Student: The target is a transposase, with this sequence: MRIEDMTIDQLLELNQTICQRIDELQEQETLHALSQLRVGLKVTFEGREGPVLGIVTKINRKSVIVLGEDGRKQYKVSPELLRPLRDVK

The starting design is an 88-residue minibinder: SEEDDEDDGNGEGAQDERERREARAALRALQAEAVAVVKNGRDIRPFRRLLSLAMRLYRKSRRQPRVVIKIIVFIFFLMLVIEKKRNQ

Here is the predicted structure of the unmutated complex.
């Protein structure tokens, strides 16, 4: 069925179906990102005031706790926003 | 799921999560209103109002890319509905 042949009701149903599929794909992305993280992994992400470097201290179902370089600040970050740090001296 | 970890701080991540949750709720409300408008006579004027509200939600939500993509999809479908009504 082409979009031009759809009724308004069918268009709104299609919108709901597309949004459900987007939610599913985004959940898959989150699970994949989580699978690449472990406690103790060095990571970076973009904070409000620039890049933040830290270490993963806890992995929750949909979020990750990162302890900043100073050992005092904790951040709750979505796993897909974290990037592992490569070995750099 | 919508039930995430309990709020465990006042960090930037907690604020972003709250904003994302609010944007999702706002989008759901607009989508529900679109369904209600169809049930109540299919006048084009309510859909034009919904498009205006969806555009404002898009601008407010630019920092929330996971919600923004669904807002853009909704705006696209609102534009299709409006065009279909103009061609009746």
């Amino acid at each position: 069925m082409r979009i031009e042949d759809m009724t308004i009701d069918q268009l709104l149903e299609l919108n709901q179906t597309i949004c459900q599929r987007i939610d599913e794909l985004q959940e898959q992305e989150t699970l994949h990102a989580l699978s690449q993280l472990r406690v103790g992994l060095k990571v970076t992400f973009e904070g409000r005031e620039g890049p933040v470097l830290g270490i993963v201290t806890k992995i929750n179902r949909k979020s990750v706790i990162v302890l900043g370089e100073d050992g005092r600040k904790q951040y709750k970050v979505s796993p897909e926003l974290l990037r592992p740090l490569r070995d750099v001296k | 799921s919508e039930e995430d970890d309990e709020d465990d701080g006042n960090g930037e991540g907690a604020q972003d999560e709250r904003e994302r949750r609010e944007a999702r709720a706002a989008l759901r409300a607009l989508q529900a209103e679109a369904v209600a408008v169809v049930k109540n006579g299919r006048d084009i004027r309510p859909f034009r109002r919904l498009l205006s509200l969806a555009m404002r939600l898009y601008r407010k939500s630019r920092r929330q890319p996971r919600v923004v993509i669904k807002i853009i999809v909704f705006i696209f479908f609102l534009m299709l509905v409006i065009e279909k009504k103009r061609n009746q």

Where do they meet?

Tutor: Mainly along a helical face of the target, where I8, L11, L12, I18 and I22 form a hydrophobic strip leading toward the acidic D23, E29 and E80. The binder lays its third helix along this strip, while its N-terminal loop reaches target K62 and S63. Every structure and effect described here is computed rather than measured.

Student: What does V81A do in the binder?

Tutor: This mutant is predicted to bind far better and becomes the current lead. In helix 3, valine rests against target I8 and L11, whereas alanine touches only I8. Elsewhere, binder F47 gains contact with target I8, and binder D8 with target I65. The smaller side chain probably lets the helix settle more comfortably.

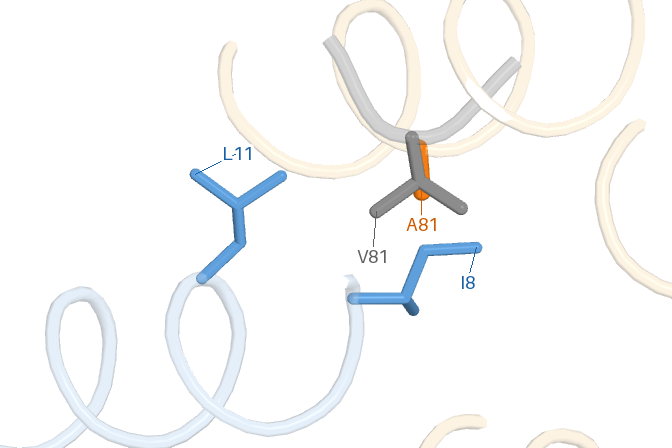
V81A beside target I8 and L11, with the old side chain gray, the new one orange and target residues blue. Dashes in these pictures mark polar contacts in a single prediction; the text follows the consensus of the predictions, so the two can differ.

Student: With A81 in place, what about E19Q?

Tutor: Predicted binding is far worse. E19, in helix 1, forms a salt bridge with target R48, and with glutamine the binder cannot be placed reliably. Glutamine has a similar shape but no charge, which suggests that the charge matters.

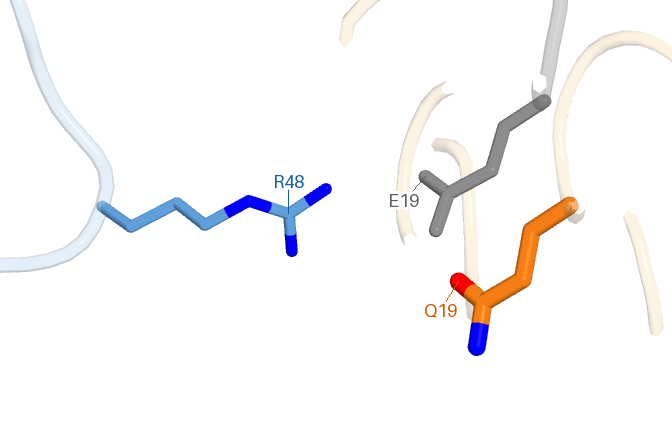
E19Q near target R48, with the mutant overlaid on the earlier pose.

Student: How does D5P fare?

Tutor: It is predicted to bind much worse. D5, in the N-terminal loop, touches target N60 and hydrogen-bonds to target S63. The mutant's placement is uncertain. Proline lacks the carboxylate and restricts the backbone, and either could be responsible.

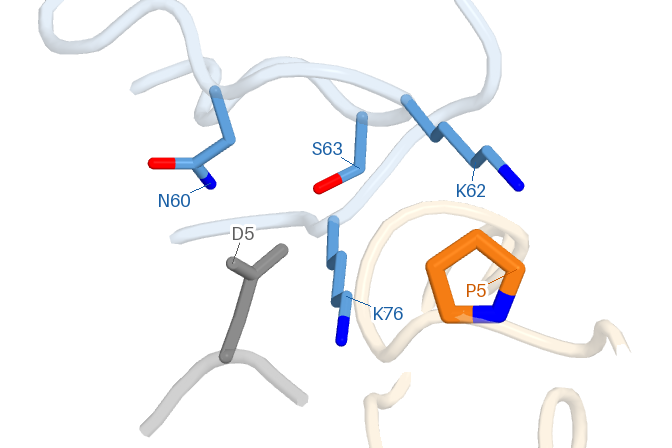
D5P overlaid on the earlier pose, near target N60, K62, S63 and K76.

Student: And K84L?

Tutor: The prediction is far worse binding. From helix 3, lysine hydrogen-bonds to the backbone of target E4 and M6 and lies against M6 and T7. Leucine only grazes target M6 and L11, and the binder's loop loses its packing against target N60 and I65. A hydrocarbon side chain cannot replace those hydrogen bonds, which likely explains the loss.

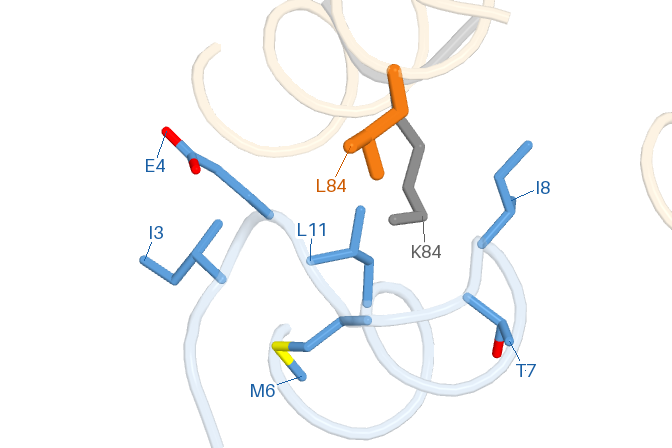
K84L among target E4, M6, T7 and L11.

Student: What happens with A34L?

Tutor: It is expected to bind much worse. A34, in helix 1, sits against target L12, and the mutant has no dependable pose. Leucine is more hydrophobic, but there may be room here for little more than a methyl group.

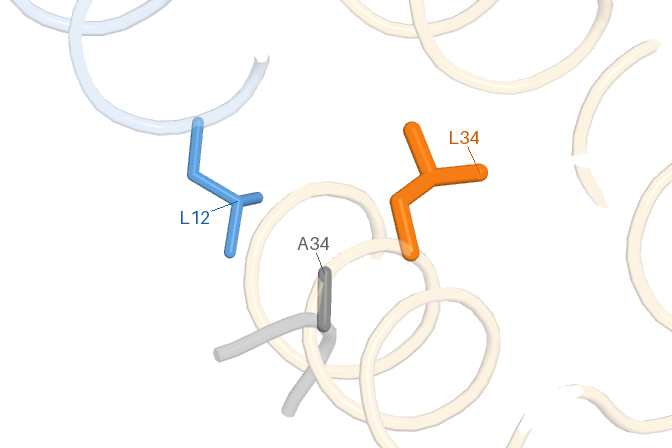
A34L beside target L12.

Student: What about E17M?

Tutor: This one is predicted to bind better, so M17 joins A81 in the current lead. The glutamate in helix 1 has no consistent partner, while methionine lies against target S63, K76, V77 and S78. Binder E12 also trades its contact with target R48 for backbone hydrogen bonds to target Q74 and K76. The flexible, nonpolar side chain plausibly anchors this region, helping the loop pair with the target's strand.

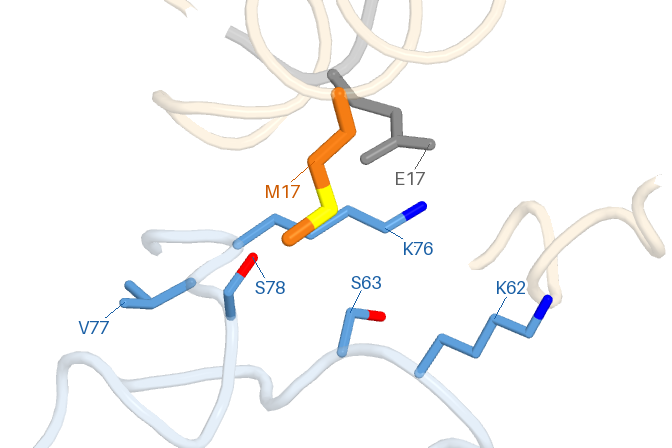
E17M with target S63, K76, V77 and S78.

Student: How does A81M compare with that lead?

Tutor: Far worse binding is predicted. Alanine fits against target I8, but methionine leaves the complex without a trustworthy arrangement. As with the valine comparison, this suggests that space is tight.

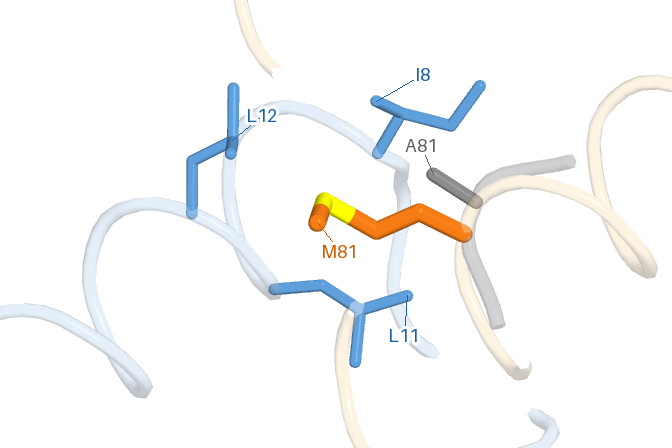
A81M near target I8, L11 and L12.

Student: And F47I?

Tutor: The mutant is predicted to bind much worse. Phenylalanine reaches from helix 2 to target I8, while isoleucine makes no lasting contact. Binder A34 also loses target L12, and binder K84 exchanges target T7 for L11. The ring's longer reach seems to help seat this end of the binder.

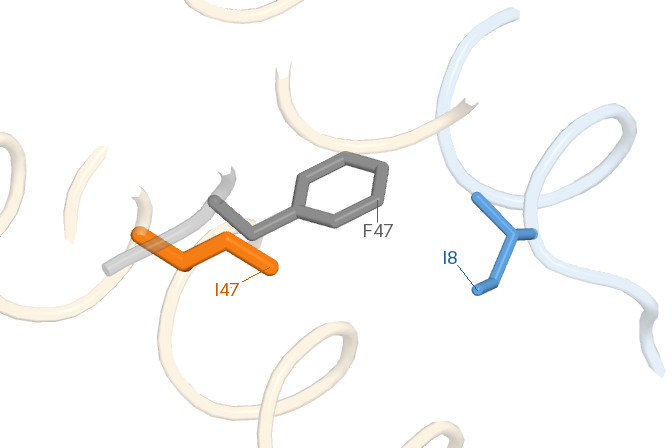
F47I beside target I8.

Student: What does A81V do?

Tutor: Restoring valine makes predicted binding far worse. Alanine's contact with target I8 gives way to an uncertain pose, even with binder M17 present. Both larger residues tried here fare worse than alanine, so bulk is the likely problem.

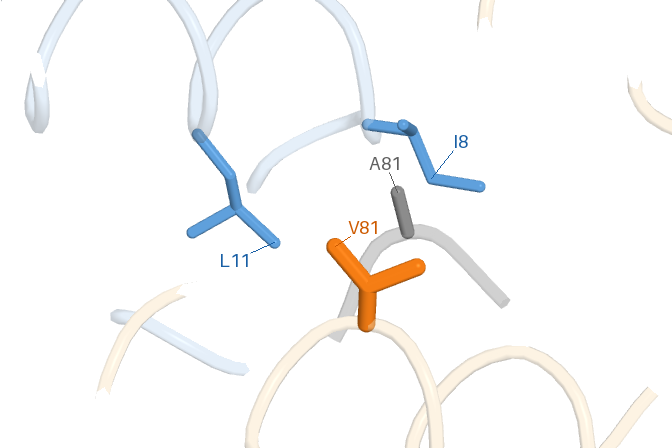
A81V with target I8 and L11.

Student: What about E3D?

Tutor: Predicted binding is about the same, and the lead keeps E3. Either acid only brushes target R61 and K62 from the binder's loop, so shortening it presumably disturbs little.

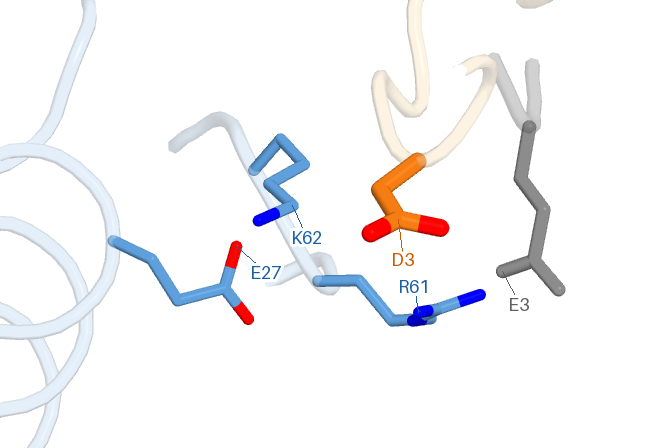
E3D near target E27, R61 and K62.

Student: How does D16G turn out?

Tutor: It is predicted to bind far worse. D16, in helix 1, forms a salt bridge with target R48, and no reliable pose emerges for the mutant. Glycine removes the charge and tends to loosen helices, so both effects may contribute.

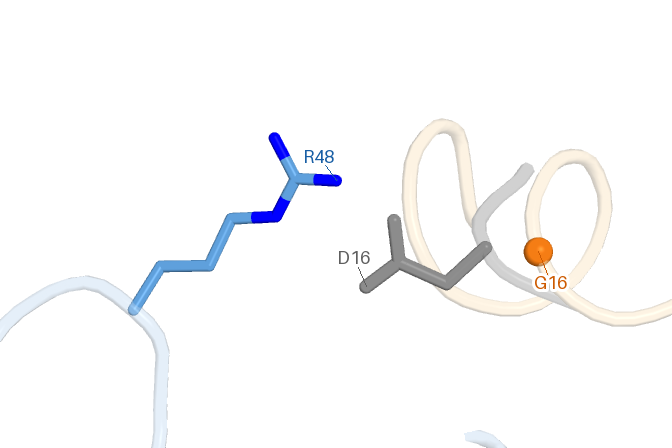
D16G overlaid on the earlier pose, beside target R48.

Student: And F74D?

Tutor: Binding is expected to be much worse. F74, in helix 3, only skims target N15, yet the mutant cannot be positioned with confidence. That faint contact does not explain so large an effect. Perhaps the ring supports the binder's fold, or a charge is costly beside the hydrophobic strip.

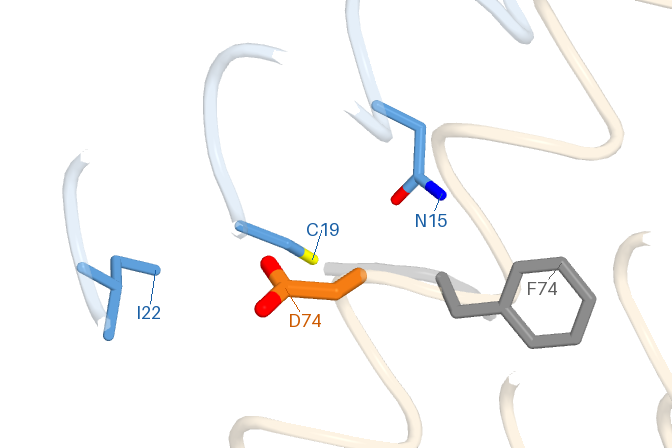
F74D overlaid on the earlier pose, near target N15, C19 and I22.

Student: What happens with R66V?

Tutor: This mutant is predicted to bind far worse. From helix 3, arginine forms salt bridges with target E29 and E80 and hydrogen bonds with Q26 and T30. Valine retains only packing against Q26. Binder K84 gains target L11, but binder E12, D16 and F47 lose their links to target K76, R48 and I8, respectively. The long, charged side chain appears to steady the wider interface.

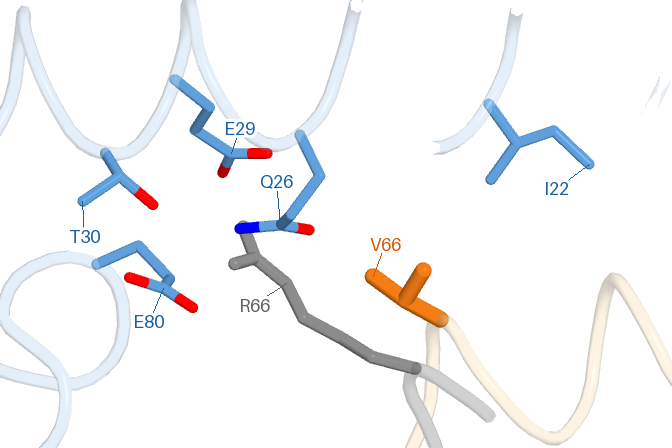
R66V among target Q26, E29, T30 and E80.

Student: What does L53K do?

Tutor: Better binding is predicted, and K53 is carried into the current lead. Neither residue at this helix 2 position contacts the target consistently, so the contacts offer no explanation. An effect on the binder's own fold or charge is possible.

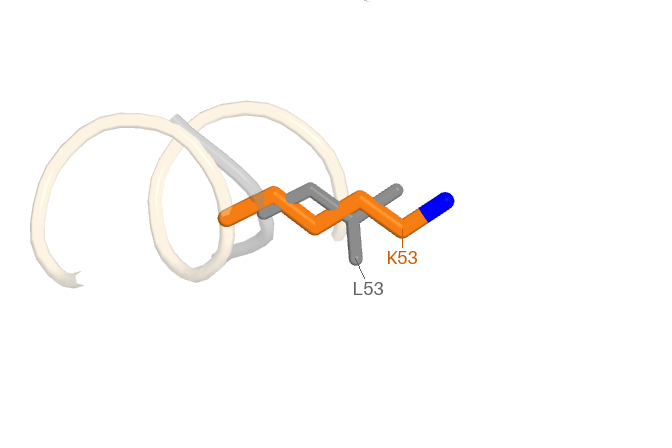
L53K, with no target residue close enough to be drawn.

Student: How about N10D?

Tutor: It is predicted to bind about as well, so N10 stays. The loop asparagine lightly touches target Q74, while aspartate finds no regular partner. That touch apparently contributes little.

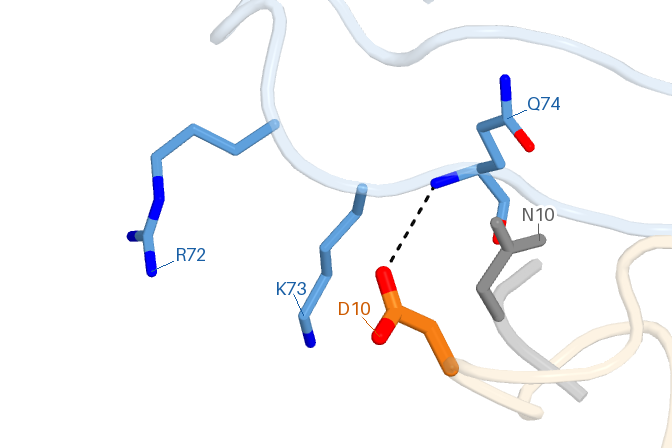
N10D near target R72, K73 and Q74, with the old binder overlaid on the new pose.

Student: And S52R?

Tutor: Predicted binding is essentially unchanged, and the lead keeps serine. Neither side chain engages the target steadily from helix 2. Binder V38 picks up a contact with target I8, without evident benefit.

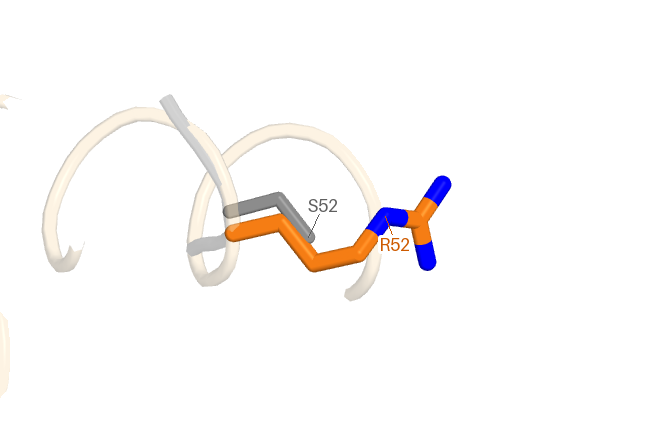
S52R, with no target residue near enough to be shown.

Student: Which design is best overall?

Tutor: V81A+E17M+L53K, which is predicted to bind far better than the start and has a confidently modelled interface. Its sequence is: SEEDDEDDGNGEGAQDMRERREARAALRALQAEAVAVVKNGRDIRPFRRLLSKAMRLYRKSRRQPRVVIKIIVFIFFLMLAIEKKRNQ

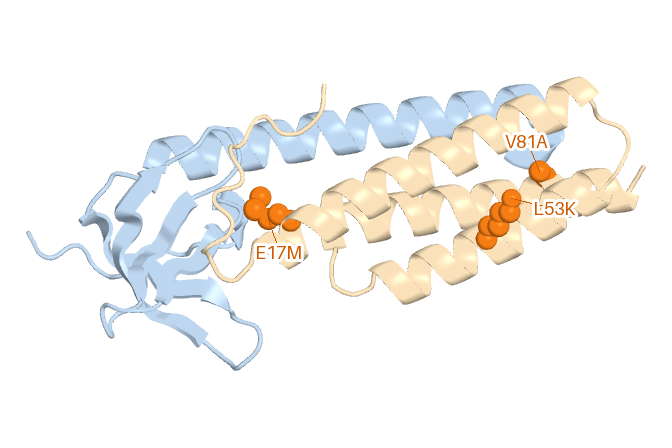
The final complex, with the target pale blue, the binder pale orange and side chains that differ from the start as orange spheres.

Student: So what does this target want from a binder?

Tutor: The predictions favor a closely fitted helix along the target's hydrophobic strip. Binder I69, V73, F77 and L80 supply nonpolar packing there, though no mutant tests them. Near target I8 and L12, size matters: alanine is preferred at binder positions 34 and 81, and phenylalanine at 47.

Polar anchors flank that strip. Binder K84 bonds to the target's backbone at one end, and binder R66 meets target E29 and E80 at the other. In helix 1, the predictions favor methionine at 17, against target S63 and K76, and acids at 16 and 19 near target R48, although only D16 shows that salt bridge in the final complex. They also favor binder K53 and F74, for reasons the contacts leave open.

The changes to avoid are added bulk at binder positions 34 and 81, a shorter side chain at 47, nonpolar replacements at 66 and 84, loss of the acids at 16 and 19, proline at 5 and aspartate at 74.